# Fitting an antibody to 6-carboxy-5,6,7,8-tetrahydropterin synthase

A glycine flanked by histidines lay on a strand of the target, its lack of a side chain leaving the backbone open to approach. The target was 6-carboxy-5,6,7,8-tetrahydropterin synthase from Candidatus Cloacimonadota, and the binder was an antibody Fv. All structures and binding effects here were predicted, not measured, and may be mistaken.

Target sequence: MYYLSVSDTFSAAHRLCGYEGACSNLHGHNWKVRVGLKTDTLDGIGMAMDFGIIKTILKGILDKFDHAYLNEVACLNGMNPTSENLAKFIYELMDKELVNQPAQIFEVEICESDRSSVVYRHA

Starting design: VH: QVQLQQWGAGLLKPSETLSLTCAVYGGSLSWDLLSWIRQPPGKGLEWIGEIDQNGYANYNPSLKSRVTMSVDTSKNQFSLKVSSVTAADTAVYFCARANIKFGAIDVWGKGTTVTVSS VL: QSVLTQPPSASGTPGQRVSISCSGSSSNFGDSIVWWYQQLPGTAPKLLIFMNDKRPSGVPDRFSGSKSGTSASLAISGLRSEDEADYYCAALDDDEGLVVFGTGTKVTVL

Folding the sequences together gives this model.
């Protein structure tokens, strides 16, 4: 089994509201996103998958969020833009974009800080 | 497009309450935060706090015990009160719009000079 | 920590490039977006850069921003006499829930 990893970043604003109705104030992050792909096959020259293809797919997904106010991004459909929800959503978009590729998505990691991250894996 | 006009008393004695008002023209309050920032003479900028259209406010912890903000959505106005002023509160006070979508304070009023005398 | 440190001054001659650094004392600064202001003498600040590197409409492209880790930078290329002003970075301190302005940099055009 071969494991491939590609990372990219985006900058965005978001607002999270708590149970008491209190909302975060002016709030934006530089988000780091890593996607993990896996395959047990290599092509005729011994490559699992071209990293350029993975980078292009990931960039296309993150461009939907970059420099945006996540609470109003239409494809999120009103989803509260937590790191957990974003990780799952990005996983699902990567899975759809990889349908005709030899490697498949197995995890997405989102970092809000250097000290904390969320990983989404489909069991 | 969005313009801010601010007013209030500019000369105070120690222990009085500073009261400033800011009116918003050419825009909507619904997705923006309304902020107050001050600048003592010859010094940098200090964020005082912000308030949303529902009246939820967040204040600079160093000032929180003396600061109150309010909003009047019927007049598109928001206000700052700073109680128990001293000479250290002498500054130019700016109201501003924080654009939540930019993640930044993007529109500023012209400022009100506040002097606390003896 | 809620301090954004900038050099107190920077200078250049017309046409040169001037860069202004902005650094946080906390690893959490790497997580926050940064914005920049120009303050001409006797006026209110004006937004130059938001979300690290974007310019609002009407800001010339000779102003550019960048951010890497706990450090951010504003660059002024093609320096002009009208760029003589004070410049401030700003960011949200996530831990304290407050907006922090940098210490400020006076740019002088020689």

HC and LC mark the antibody's heavy and light chains, each numbered sequentially; residues without a chain label belong to the target. Each trial was built on, and compared with, the best design so far, called the reference.

## The CDR3 loops and the target's strands

Trial 1 changed HC Asn99 to Pro in CDR-H3 and LC Gly97 to Ser in CDR-L3, and ranked lower. Both mutations restricted backbone freedom, but neither this design nor the start could be placed reliably on the target, so contacts offered no explanation.

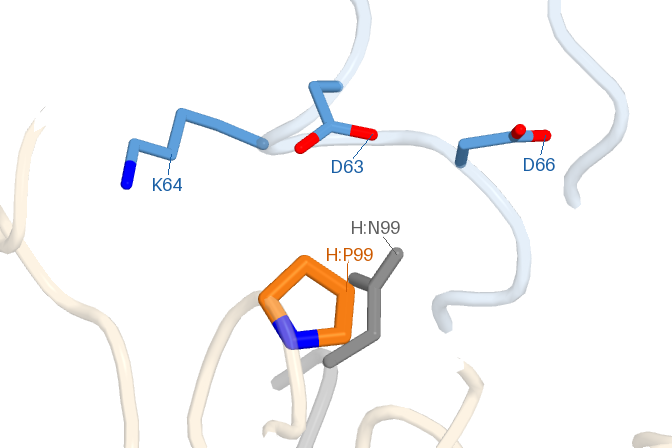
HC Asn99 (gray) to Pro (orange) near target Asp63, Lys64 and Asp66 (blue), with the old binder laid onto the new pose. These views use one predicted model apiece and draw its polar contacts as dashes; the discussion ignores those that don't recur across predictions.

In trial 2, LC Met51 to Phe in CDR-L2 and LC Asp94 to Glu in CDR-L3 ranked higher and formed the new reference. A defined binding mode emerged. LC Phe51 lay against strand residues Ser11, Ala12, Gly28, His29 and Asn30, reached His67, and hydrogen-bonded through its backbone to Asn30. LC Glu94 formed a hydrogen bond with His27. A flat ring plausibly suited the shallow surface around Ala12 and Gly28, and glutamate offered more reach than aspartate, but neither mutation was tested alone.

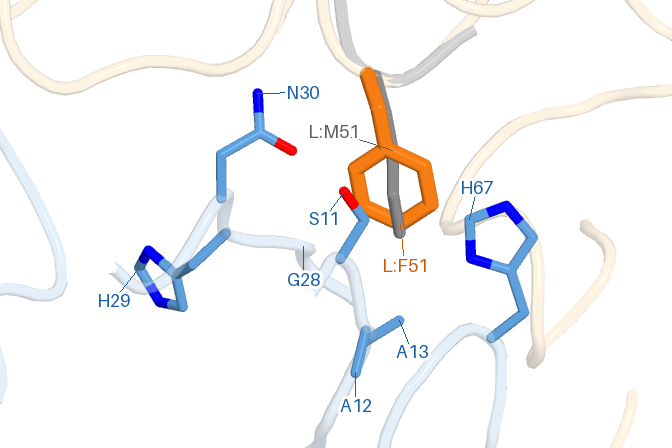
LC Met51 to Phe near target Ala12, Gly28, His29 and Asn30, with the old binder laid onto the new pose.

Trial 3 paired HC Leu33 to Ile in CDR-H1 with LC Gly97 to Leu, and ranked lower. HC Leu33 had rested against Arg15 and Leu26, while LC Gly97 had grazed Asn25; afterwards the antibody's placement was uncertain. Branching nearer the backbone or new bulk beside Asn25 may have disturbed the fit.

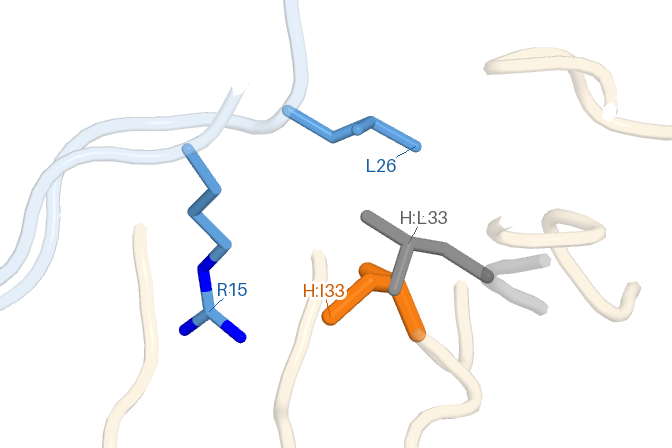
HC Leu33 to Ile, with target Arg15 and Leu26.

With HC Ile100 to Tyr in CDR-H3 and LC Phe51 to Asn, trial 4 ranked far lower. No dependable complex remained. The small, polar asparagine probably could not replace the ring across the strands, and tyrosine may have been too large where HC Ile100 had met Leu26 and Tyr69.

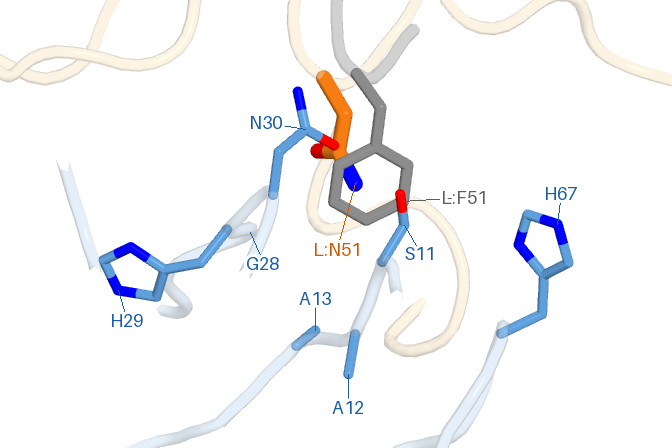
LC Phe51 to Asn, with target Ser11, Ala12, Gly28 and His29.

Trial 5 took HC Ile100 to Pro and, in CDR-L1, LC Ile33 to Val. It ranked higher, and both were kept. HC Pro100 retained Tyr69 but left Leu26, while LC Val33 retained Gly28 and His29 but left Asn30. Compact side chains may have let the surfaces settle together, although the contacts alone did not explain the gain.

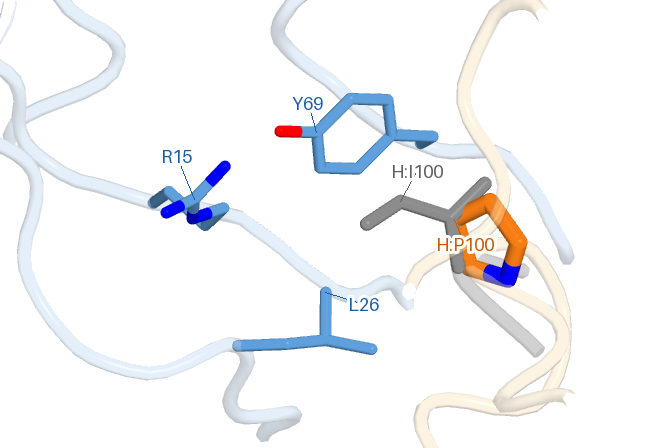
HC Ile100 to Pro, with target Arg15, Leu26 and Tyr69.

## The target's arginines and the loop around Cys23

Trial 6, HC Asn58 to Lys in CDR-H2 with LC Asp31 to Ser in CDR-L1, ranked lower. HC Lys58 preserved a hydrogen bond to the Cys23 backbone and contact with Asn25, and added Ser24. LC Ser31, however, only brushed Ser113, giving up the aspartate's hydrogen bond there and its salt bridge with Arg115. Elsewhere, HC Trp31 lost a hydrogen bond to Glu72. The missing charge pair seemed a likelier cost than the lysine.

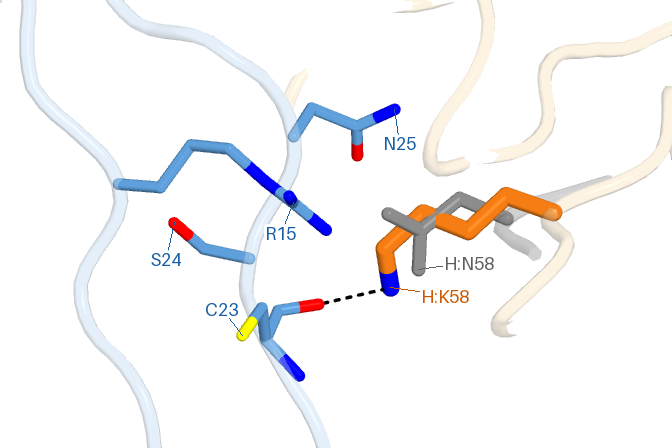
HC Asn58 to Lys, with target Cys23, Ser24 and Asn25.

HC Leu33 to Asp and, in CDR-H2, HC Tyr56 to Glu made up trial 7, which ranked far lower. The old side chains had covered Arg15 and Leu26, and Gly21 through Cys23, respectively; the mutant had no clear position. Burying a carboxylate against hydrophobic Leu26 would be costly, which may have outweighed any attraction to Arg15.

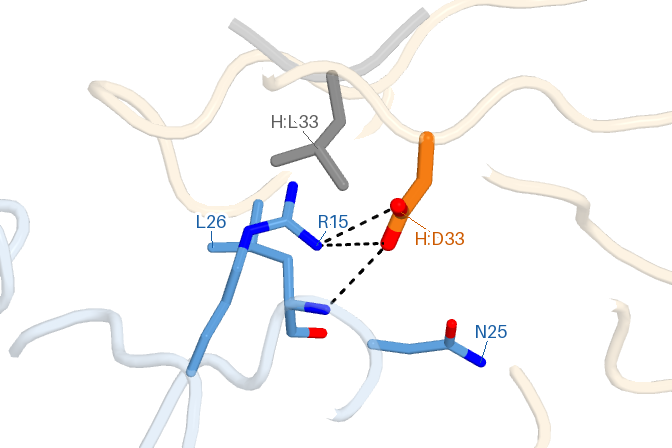
HC Leu33 to Asp, with target Arg15, Asn25 and Leu26.

Trial 8 changed HC Asp52 to Gly in CDR-H2 and HC Gly103 to Gln in CDR-H3, and also ranked far lower. Its binding mode was unresolved. The first mutation removed the acid that had formed a salt bridge with Arg15. The second put a long side chain where glycine had skimmed Ala13 and Leu26, perhaps with little room to spare.

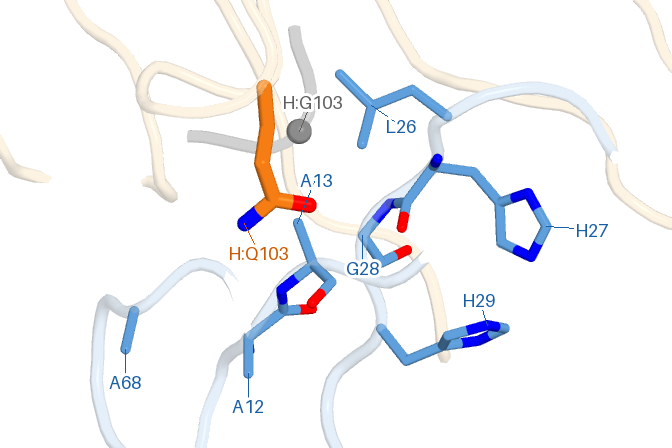
HC Gly103 to Gln, with target Ala13, Leu26 and their neighbours.

In trial 9, HC Tyr56 to Trp and LC Asp31 to Arg ranked lower. The tryptophan covered the same loop stretch and added a hydrogen bond to the Cys23 backbone. LC Arg31 lay against Glu112 and Ser113 and made a backbone-to-backbone hydrogen bond with Asn30, but the Arg115 salt bridge vanished, and LC Phe51 slid off Gly28 and His29. Reversing the charge may have shifted the light chain at a cost that new hydrogen bonds could not repay.

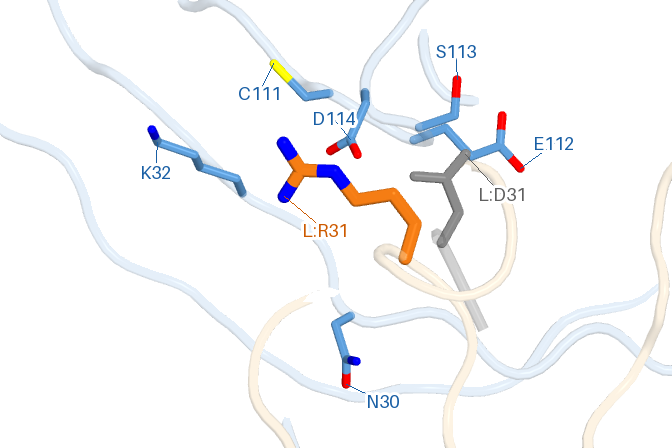
LC Asp31 to Arg near target Asn30, Glu112 and Ser113, with the old binder laid onto the new pose.

## Around Leu26 and Asn30

Trial 10 made two CDR-H3 mutations, HC Ala98 to Leu and HC Pro100 to Ala, and ranked higher, becoming the reference. HC Leu98 packed against Leu26, which alanine had scarcely reached, and HC Ala100 still met Tyr69. Pairing two leucines buries hydrophobic surface, a plausible source of the gain, though relaxing the proline's backbone constraint could also have helped.

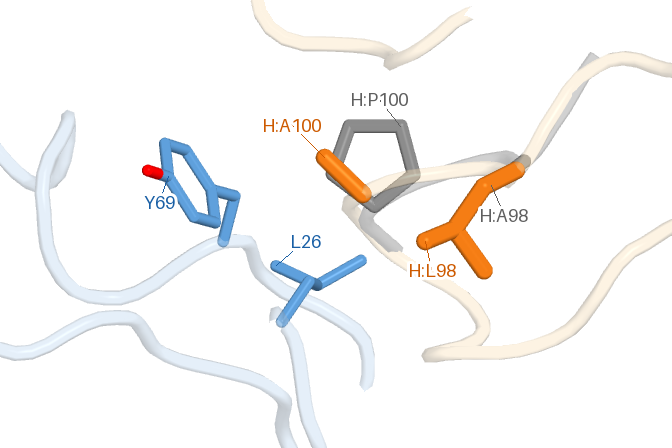
HC Ala98 to Leu and HC Pro100 to Ala, with target Leu26 and Tyr69.

Trial 11 combined HC Asn58 to Lys with LC Asn52 to Asp in CDR-L2. The design ranked higher, and both mutations were carried forward. In the outgoing reference, HC Asn58 had met only Asn25; lysine added Ser24 and a hydrogen bond to the Cys23 backbone, which HC Tyr56 now bonded to as well. HC Leu33 moved from Arg15 to Leu26. LC Asp52 turned a glancing contact with Asn30 into a hydrogen bond. The same lysine had appeared in trial 6, suggesting that its partner mutation or the surrounding design made the difference.

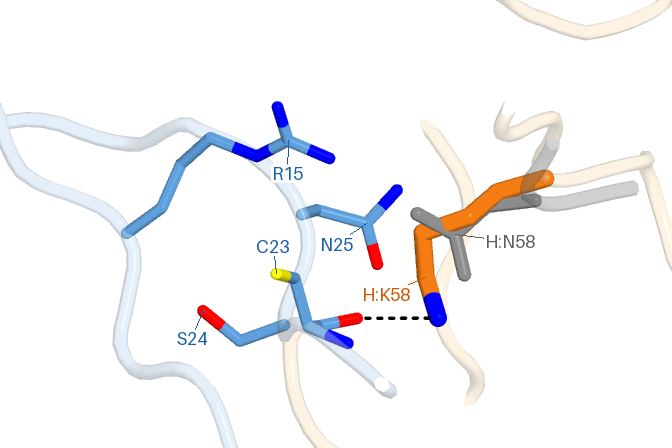
HC Asn58 to Lys, with target Arg15, Cys23, Ser24 and Asn25.

## The strand surface and Arg115

HC Tyr56 to Val with LC Phe51 to Gln ranked far lower in trial 12. Rings were removed from both the Ala22–Cys23 loop and the strands, and the antibody could no longer be placed with confidence. As in trial 4, an amide seemed a poor substitute for LC Phe51.

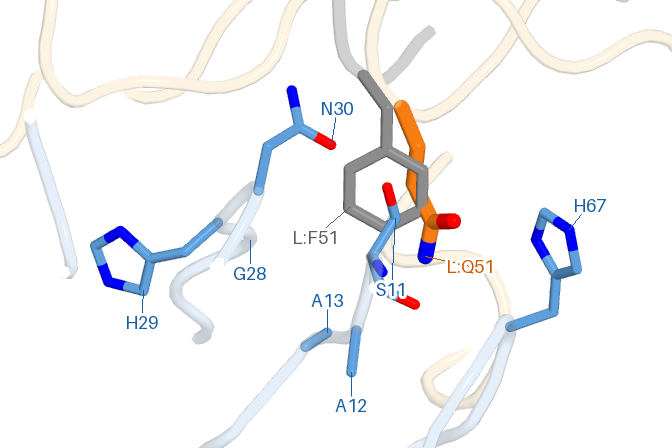
LC Phe51 to Gln, with target Ser11, Ala12, Gly28 and His29.

Trial 13 changed LC Gly30 to Asp in CDR-L1 and LC Asp52 to Gly, and ranked lower. Where glycine had grazed Ser113, LC Asp30 gained a salt bridge with Arg115, but LC Gly52 lost the Asn30 hydrogen bond and made no lasting contact. Another acid may have added little beside an arginine already paired with LC Asp31.

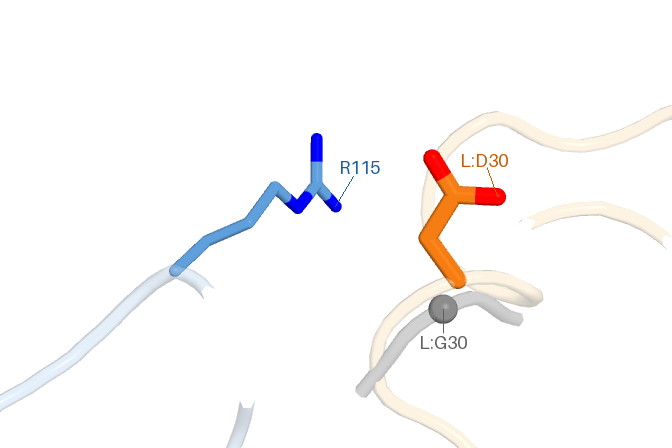
LC Gly30 to Asp, with target Arg115.

After HC Tyr56 to Ser and LC Gly30 to Gln, trial 14 ranked about level, and the reference stayed. HC Ser56 gave up Ala22 and Cys23 and only brushed Arg15, while LC Gln30 lay against Arg115 and hydrogen-bonded to it. Either the loss and gain cancelled or neither mattered much. That the tyrosine could be spared here pointed to LC Phe51 as the larger loss in trial 12.

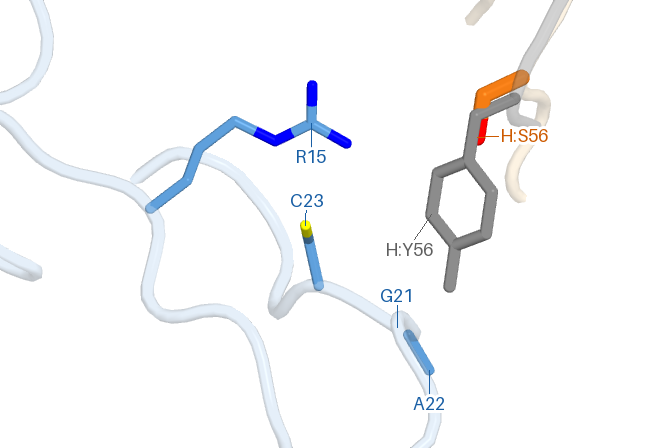
HC Tyr56 to Ser, with target Arg15, Gly21, Ala22 and Cys23.

Trial 15, LC Phe51 to Arg with LC Leu98 to Ile in CDR-L3, ranked far lower. The arginine still covered Ser11, Ala12, Gly28 and His29 and hydrogen-bonded to Ser11, but the backbone bond to Asn30 was gone. LC Phe50 also left His67, and HC Leu33 left Leu26. LC Ile98, like the leucine, hardly reached Asn25. A flexible, charged side chain could apparently touch the same residues as a rigid ring without fitting as well.

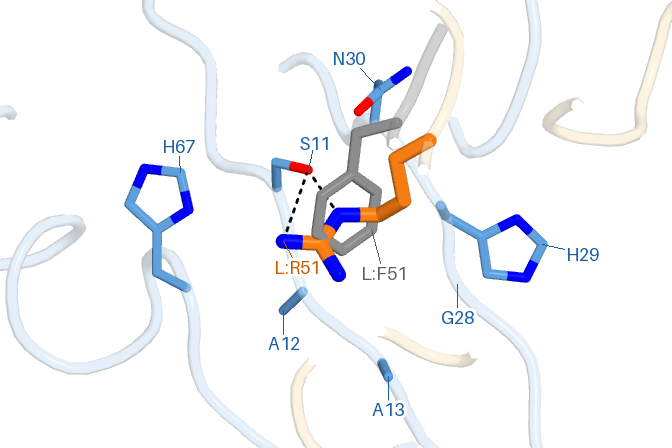
LC Phe51 to Arg, with target Ser11, Ala12, Gly28, His29 and Asn30.

## The whole interface

The design from trial 11 was the best overall, ranking far higher than the start, with a confidently predicted interface. It carried HC Asn58 to Lys, HC Ala98 to Leu and HC Ile100 to Ala, together with LC Ile33 to Val, LC Met51 to Phe, LC Asn52 to Asp and LC Asp94 to Glu.

Final design: VH: QVQLQQWGAGLLKPSETLSLTCAVYGGSLSWDLLSWIRQPPGKGLEWIGEIDQNGYAKYNPSLKSRVTMSVDTSKNQFSLKVSSVTAADTAVYFCARLNAKFGAIDVWGKGTTVTVSS VL: QSVLTQPPSASGTPGQRVSISCSGSSSNFGDSVVWWYQQLPGTAPKLLIFFDDKRPSGVPDRFSGSKSGTSASLAISGLRSEDEADYYCAALDEDEGLVVFGTGTKVTVL

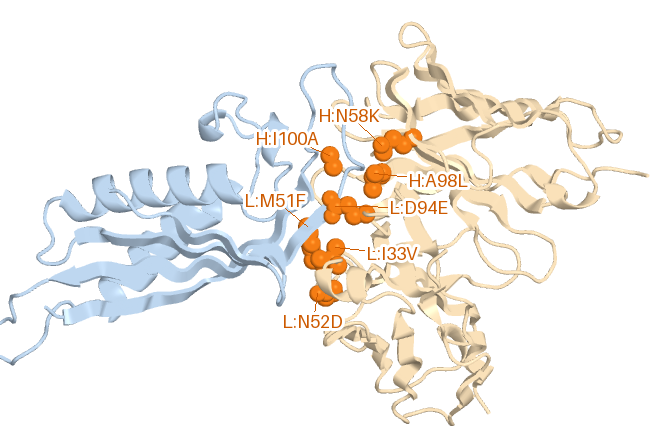
The final complex, with the target pale blue, the binder pale orange and the side chains that differ from the start as orange spheres.

Because mutations came in pairs, each position's share remained an inference. On the strands, the predictions favored an aromatic ring at LC 51, with a compact valine at LC 33. Against Leu26 they favored leucines at HC 33 and HC 98, and beside Tyr69 a small residue at HC 100. Around this packing they favored acids at LC 31 for Arg115, HC 52 for Arg15, LC 52 for Asn30 and LC 94 for His27, with lysine at HC 58 reaching the Cys23 backbone.

The changes to avoid, on these predictions, were polar or charged replacements at LC 51, an acid or isoleucine at HC 33, bulk at HC 100 or HC 103, and removal of the acids facing Arg15, Asn30 and Arg115.